Q: A loop methionine sits among the hydrophobic side chains of this site on RsfS, the bacterial ribosomal silencing factor. What suits an antibody Fv directed there?

Target: MKGNHILTDPAHDPVHDSEPDPERVEIPADATELAHRIVEIAADKKGNDILLLRTAELTSMADFFVICSGRSDRQVQALAGAIVDELRDDGIRPLGIEGRQSARWILLDFGSVIVHVFAPDEREFYGLERLWGKAAQVVRVV

Starting Fv: VH: QVQLVQSGAEVKKPGASVKVSCKASGYTFTRYSINWVRQAPGQGLEWMGEINPTRGKTYYDEKFQGRVTMTRDTSISTAYMELSRLRSDDTAVYYCARARFFPPLFFDYWGQGTTVTVSS VL: DIQMTQSPSFLSASVGDRVTITCRASQSVNGFLAWYQQKPEKAPKRLIYKASVLSSGVPSRFSGSGSGTEFTLTISSLQPEDFATYYCQQHDAGTYTFGQGTKLEIK

In silico complex, binder last:
Amino acid sequence: MKGNHILTDPAHDPVHDSEPDPERVEIPADATELAHRIVEIAADKKGNDILLLRTAELTSMADFFVICSGRSDRQVQALAGAIVDELRDDGIRPLGIEGRQSARWILLDFGSVIVHVFAPDEREFYGLERLWGKAAQVVRVV
Amino acid sequence: QVQLVQSGAEVKKPGASVKVSCKASGYTFTRYSINWVRQAPGQGLEWMGEINPTRGKTYYDEKFQGRVTMTRDTSISTAYMELSRLRSDDTAVYYCARARFFPPLFFDYWGQGTTVTVSS
Amino acid sequence: DIQMTQSPSFLSASVGDRVTITCRASQSVNGFLAWYQQKPEKAPKRLIYKASVLSSGVPSRFSGSGSGTEFTLTISSLQPEDFATYYCQQHDAGTYTFGQGTKLEIK
Repeated sequence: MKGNHILTDPAHDPVHDSEPDPERVEIPADATELAHRIVEIAADKKGNDILLLRTAELTSMADFFVICSGRSDRQVQALAGAIVDELRDDGIRPLGIEGRQSARWILLDFGSVIVHVFAPDEREFYGLERLWGKAAQVVRVV
Repeated sequence: QVQLVQSGAEVKKPGASVKVSCKASGYTFTRYSINWVRQAPGQGLEWMGEINPTRGKTYYDEKFQGRVTMTRDTSISTAYMELSRLRSDDTAVYYCARARFFPPLFFDYWGQGTTVTVSS
Repeated sequence: DIQMTQSPSFLSASVGDRVTITCRASQSVNGFLAWYQQKPEKAPKRLIYKASVLSSGVPSRFSGSGSGTEFTLTISSLQPEDFATYYCQQHDAGTYTFGQGTKLEIK
């Protein structure tokens, strides 16, 4: 079974009595809270076009992607830095960071959530939003 | 130099299980998914599923749900694929291949393949 | 899910020929398609990703194009080492699907 198991007896309601949907993945509350916290930090720091994608049913990589842009390489670094610093104050550290020196695409790996902070040209070139176009858009902040 | 080195050929009877290993070297094992692909004799390529080495999370093709288990041991940079309740039509070469998580640019390096023969 | 159909399944050609192989998807894909070359008893080698981007070390005689449901691999001047089986592969939101293959043999 990918993701979480169904742990309780089904209700007698016909919808609840059907077999569990093996494609549906239960996401822990702390992953959801982390994803929304990251969106909040990025919005507070004026990140461009912030997109939260639910990916738990589509990939082994993470439960959520957060995609946003900075208008300049300085803002890309500032956005990524703010996310790392504010989450560190919450006791949350990334498992890894990539791309920090160039500031064209900074990746922050928080395990259950992957954050992508792009320069605008890099965001269009890599097209992650198109690649994951079937993922539910949980939040979009323009 | 990136390498994916797989375990040797296996001969199995119907109903048995097989476990194939894929040892990675020359790159950061936890930064790439490991994918398993099989190829029956004279046939095309068939994707079986993937594993995230850091999280241990798997995603299997529907055809293999219930029969395949993918695991890994990060301390020795090795991925495993186990296929149970083998049938004669599971005779194939089994490949491991890596895909970079980001950017997600398909399978750039492949193991040498492991021949699994299922016969009475 | 998405079915990938290659044409032709078999192609006989001479050194120096221009060769085109087509991959057709049953539904529009999001432009994420790769091409692989496989020689007998060898693992596949990625030639092209994202429909048209050449992998490092792949000769410039290889090119890819297409969008939506139809994609092509072109070899502009066939060389002896290009006789192999070619596969397309799509990725759509976590699922990978290969075409059935095109075997390219020397005439």

A: Variants offer clues, though every structure and binding outcome here is a computer prediction, with nothing measured. Numbering runs sequentially along each chain. Antibody residues carry VH or VL, and all others are the target's.

Q: What happens with VL N30->P and VL F32->M in CDR-L1? The asparagine only grazes R130, while the phenylalanine rests against R130 and L131.

A: The pair is predicted to be harmless but brings no gain, so the start remains the working design. The methionine merely brushes Y126, and the proline settles on L131, perhaps making up for some of the ring's lost contact.

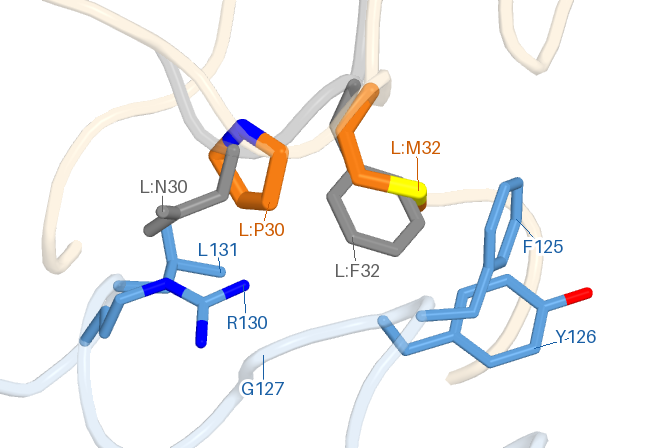
VL N30->P and VL F32->M near Y126, R130 and L131, with old side chains gray, new ones orange and target residues blue. In every panel, a dashed line is a polar contact in that particular model; the description keeps to bonds found in a majority of the models.

Q: And VL N30->D alone, changing that same asparagine at the edge of R130?

A: This is predicted to be helpful, and it enters the working design. The aspartate lies against R130 and forms a salt bridge with it, while VL A93 gains a backbone-to-backbone hydrogen bond with L131. Giving the arginine an oppositely charged partner is the likely benefit.

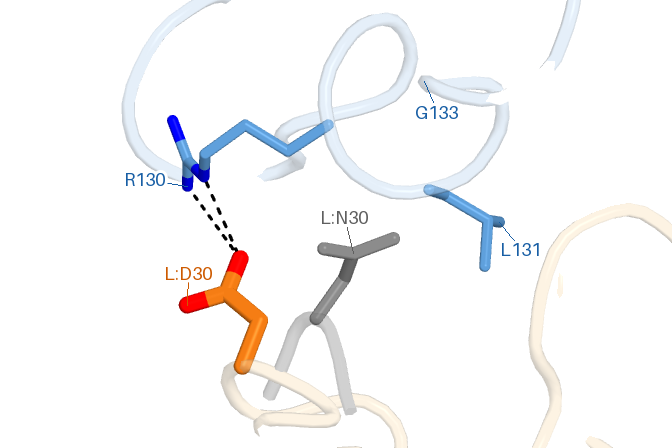
VL N30->D beside target R130 and L131.

Q: How about VL V53->I with VL D92->T? The CDR-L2 valine has no lasting contact, and the CDR-L3 aspartate makes a salt bridge with K134.

A: Together they are predicted to be helpful, and both are carried forward. The contacts don't explain why. The isoleucine finds no steady partner in this variant, the threonine trades the salt bridge for a faint touch on L131, and packing is lost between VH P104 and L128 and between VL A93 and W132.

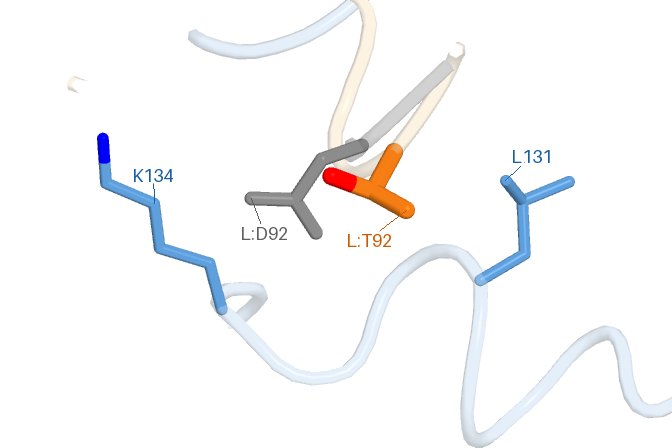
VL D92->T with target L131 and K134.

Q: VH R31 in CDR-H1 pairs with E98, and VL A93 leans on K134 besides bonding to L131. What do VH R31->K and VL A93->Y do?

A: They come out as harmless in the prediction, and the working design is unchanged. Lysine keeps the salt bridge to E98, as its shared charge suggests. Tyrosine keeps the backbone bond and spreads over W132, G133 and K134. Elsewhere, VH K57 loses its salt bridge to D63, so gains and losses may cancel.

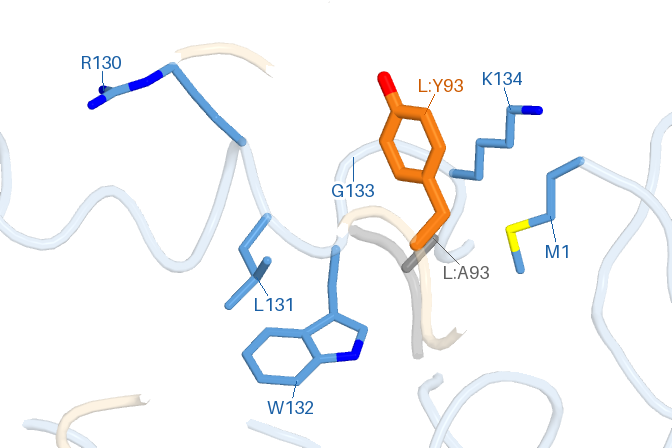
VL A93->Y alongside target L131, W132, G133 and K134.

Q: What about VL K50->L, where the CDR-L2 lysine hydrogen-bonds to the backbone of F125?

A: It is predicted to be harmless, with no advantage, so the lysine stays. Leucine cannot make that bond, but it lies against Y126. This aromatic edge of the site seems to accept a nonpolar contact in exchange for a polar one.

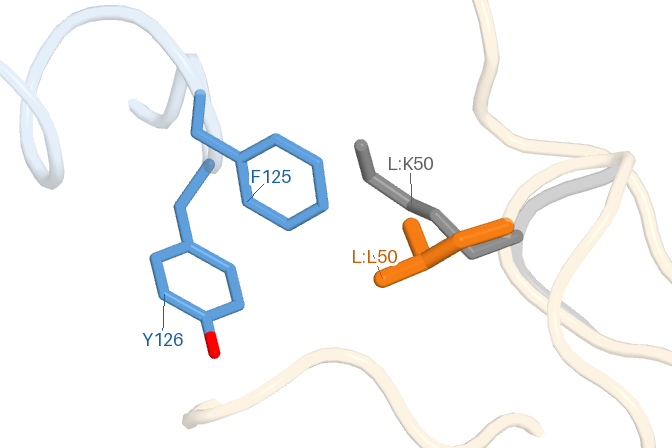
VL K50->L next to target F125 and Y126.

Q: In CDR-H2, VH R55 and VH K57 both form salt bridges with D63. The lysine also touches S60 and bonds to the backbone of A56, T59 and A62. How do VH R55->Y and VH K57->W fare?

A: The combination is predicted to be harmful and is set aside. Tyrosine meets L95 and bonds to the G111 backbone, and tryptophan covers H5, S60, M61, A62 and G111. VH P104 regains L128, but both salt bridges go, along with the lysine's hydrogen bonds and the one from VH N52 to M61. Aromatic bulk is probably a poor replacement for positive charges beside an aspartate and exposed carbonyls.

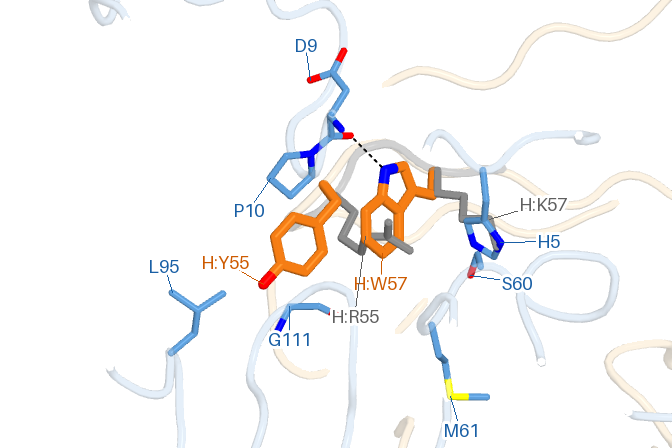
VH R55->Y and VH K57->W among target H5, S60, M61, L95 and G111.

Q: What of VH T54->I with VL A93->I? The CDR-H2 threonine just reaches L95, and the alanine has its L131 bond and K134 contact.

A: The prediction is that this is harmful, so neither is kept. VH I54 has no steady contact, while VL I93 does what the alanine does. The bridge from VH K57 to D63 disappears, but that also happens in the harmless variant containing VL Y93, so the cause is unclear.

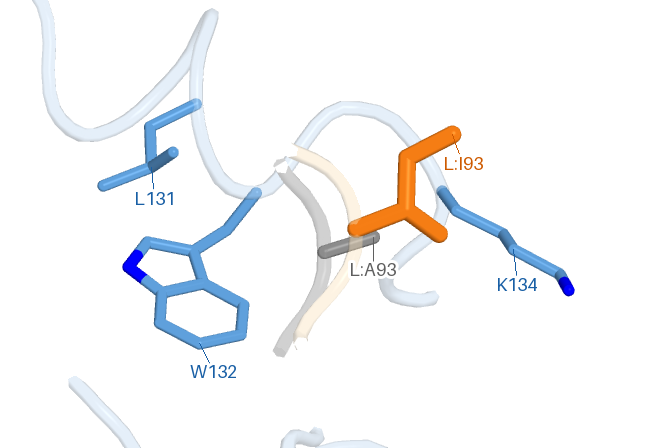
VL A93->I near target L131, W132 and K134.

Q: Suppose VH R55->V comes with VH F101->L. The arginine pairs with D63, and the CDR-H3 phenylalanine sits against the loop methionine, M61.

A: That variant is predicted to be harmful and is dropped. Leucine still reaches M61, but valine holds on to nothing. The missing charge pair is a plausible cause, although losing the ring could contribute too.

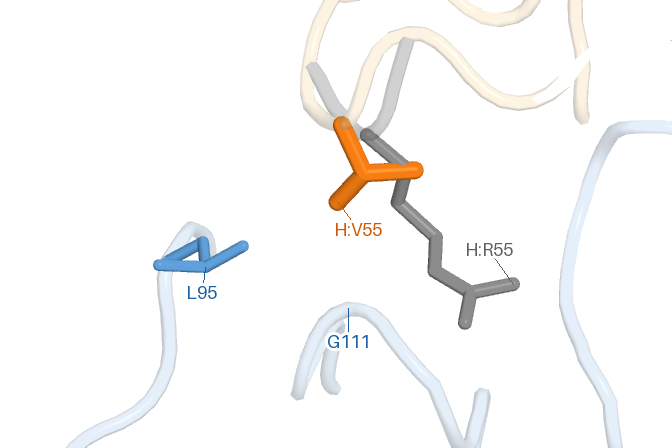
VH R55->V with target L95 and G111.

Q: And VH F101->A with VL K50->V, changing the ring on M61 and the lysine bonded to F125?

A: These are predicted to be harmful, leaving the working design as it is. Alanine only skims L128, L131 and W132, valine has no stable contact, and VH Y59 comes away from T59. Since VL K50 tolerates leucine, suspicion falls on the lost M61 packing, though valine also lacks leucine's contact with Y126.

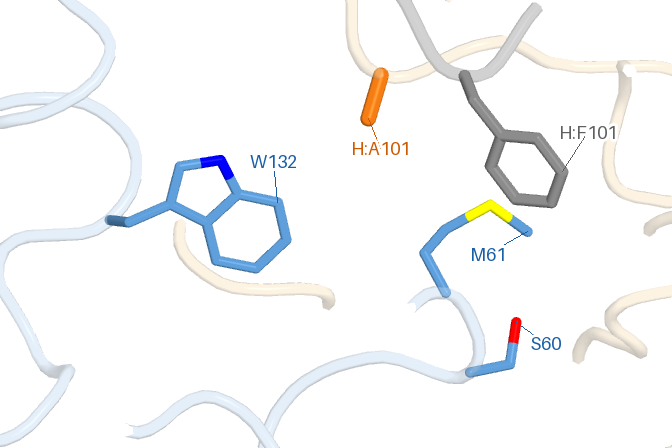
VH F101->A beside target S60, M61 and W132.

Q: VL F32 now lies across G127, R130 and L131, and VL T92 lightly touches L131. What follows from VL F32->L and VL T92->L?

A: A harmful effect is predicted, and both are left out. The two leucines meet L131 and VL A93 regains W132, but the ring's contacts with G127 and R130 vanish, as does the VH K57 bridge to D63. The harmless variant with VL M32 also lacks the ring, so its loss alone may not explain this.

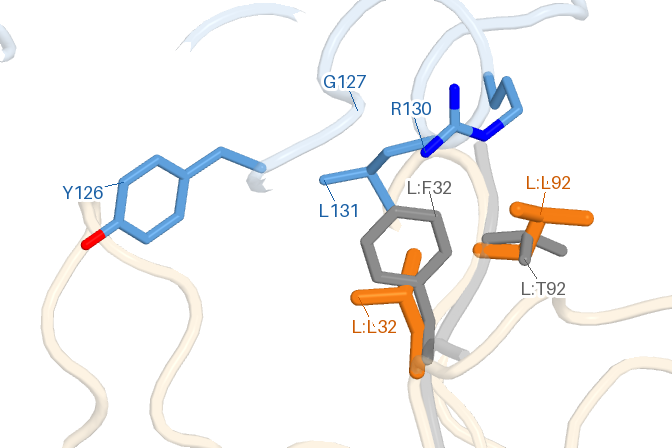
VL F32->L and VL T92->L by target G127, R130 and L131.

Q: What about VH E50->F with VH F101->Y? The CDR-H2 glutamate hydrogen-bonds to both the side chain and backbone of S60, and the phenylalanine contacts M61.

A: This is predicted to be very harmful, and it is rejected. The modelled complex is too uncertain for new contacts to be described. A phenylalanine side chain cannot supply the glutamate's hydrogen bonds and may crowd the loop, but the tyrosine's added hydroxyl could also be at fault.

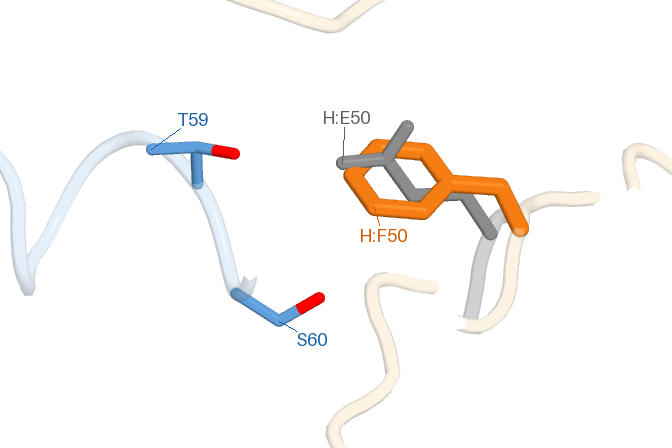
VH E50->F with target T59 and S60.

Q: VH N52 bonds to the backbone of S60 and M61. VH F102 nestles among M61, F65, W105, L107, I114, H116 and L128. How do VH N52->L and VH F102->R compare?

A: They are predicted to be harmless, though no better, and are not adopted. The antibody shifts its position, with leucine against S60 and M61. Arginine lies along E98, W105 and L107, bonding to the backbone of the first two. These contacts may compensate, which suggests the phenylalanine is replaceable despite its many neighbours.

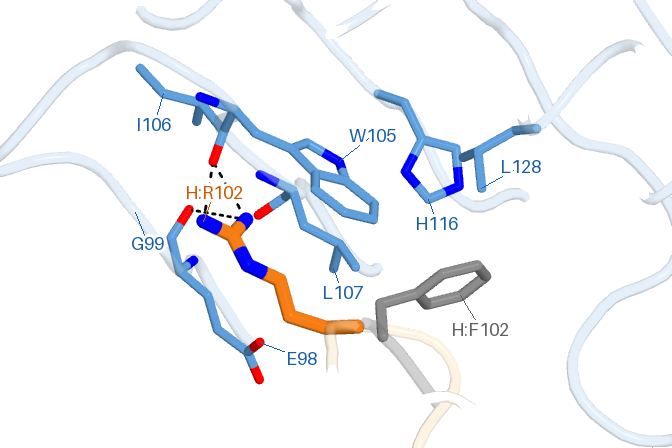
VH F102->R amid target E98, W105 and L107.

Q: Does VH T58->E change anything? That CDR-H2 threonine makes only glancing contact with S60.

A: It is predicted to be harmless, and the working design keeps its threonine. Glutamate likewise just brushes S60, so the added charge apparently finds no partner.

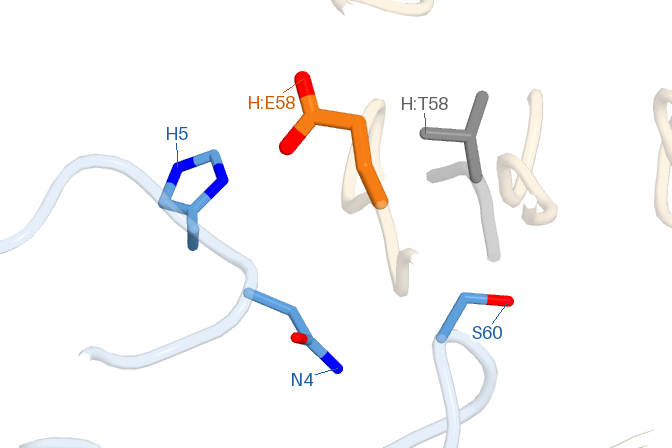
VH T58->E near target N4, H5 and S60.

Q: What about VH F102->G with VH L105->Y, both in CDR-H3? The phenylalanine occupies that hydrophobic patch around L107, and the leucine has no consistent target contact.

A: The pair is predicted to be very helpful, and both join the working design. Glycine hardly meets W105, L107 and H116, while tyrosine fits against M61, L128, L131 and W132 and hydrogen-bonds to W132. New packing also links VH R31 to G96, VH T54 to L95 and VH R55 to S112. Tyrosine plausibly suits a nonpolar surface with a hydrogen-bonding partner, and glycine may let the loop settle closer. Neither mutation appears alone, so the credit cannot be divided.

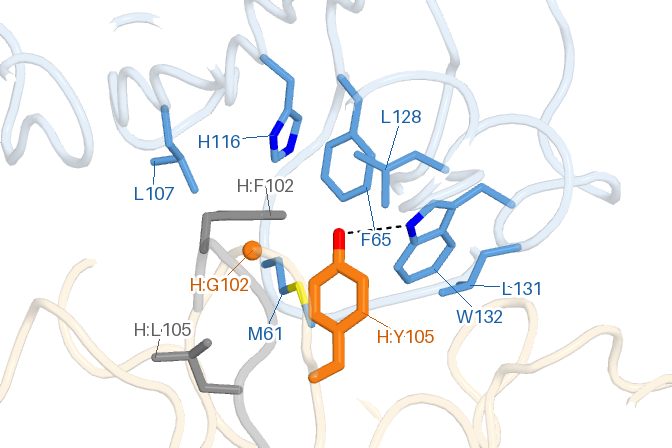
VH F102->G and VH L105->Y among target M61, L107, L128, L131 and W132.

Q: With VH T54 now resting on L95, what does VH T54->D do?

A: Predicted to be harmless but no improvement, it is not retained. Aspartate only grazes L95, suggesting that this packing contributes little.

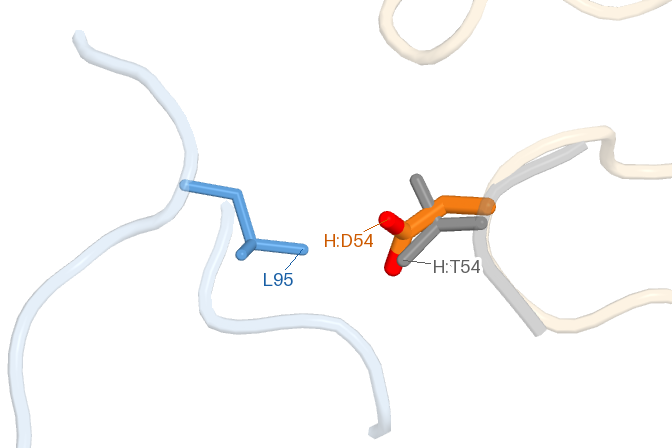
VH T54->D beside target L95.

Q: Which variant ranks highest overall?

A: The one carrying VH F102->G, VH L105->Y, VL N30->D, VL V53->I and VL D92->T. Its predicted binding is far better than the start's, and its interface is modelled with confidence, with VL I53 now against F125.

Its sequence: VH: QVQLVQSGAEVKKPGASVKVSCKASGYTFTRYSINWVRQAPGQGLEWMGEINPTRGKTYYDEKFQGRVTMTRDTSISTAYMELSRLRSDDTAVYYCARARFGPPYFFDYWGQGTTVTVSS VL: DIQMTQSPSFLSASVGDRVTITCRASQSVDGFLAWYQQKPEKAPKRLIYKASILSSGVPSRFSGSGSGTEFTLTISSLQPEDFATYYCQQHTAGTYTFGQGTKLEIK

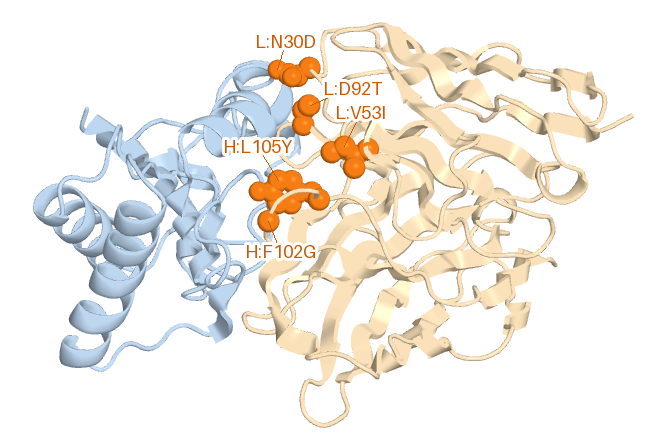
The whole final complex, with the target pale blue, the antibody pale orange and side chains that differ from the start as orange spheres.

Q: So what does this target want from a binder?

A: The predictions favor aromatic side chains on the surface formed by M61, L128, L131 and W132. VH F101 covers M61, and VH Y105 spans the patch, in company with glycine at VH 102. The loop around S60 is best served by hydrogen-bonding partners such as VH E50 and VH K57.

Around these, they favor complementary charges: VH R55 and VH K57 at D63, VH R31 and VH R100 at E98, and VL D30 at R130. A salt bridge to K134 appears unnecessary, and VL 50, VH 54 and VH 58 each tolerate a change.

They argue against uncharged replacements facing D63, against replacing VH F101, and most strongly against phenylalanine at VH 50 combined with tyrosine at VH 101. Each warning rests on paired mutations, so the blame for any single position remains an inference.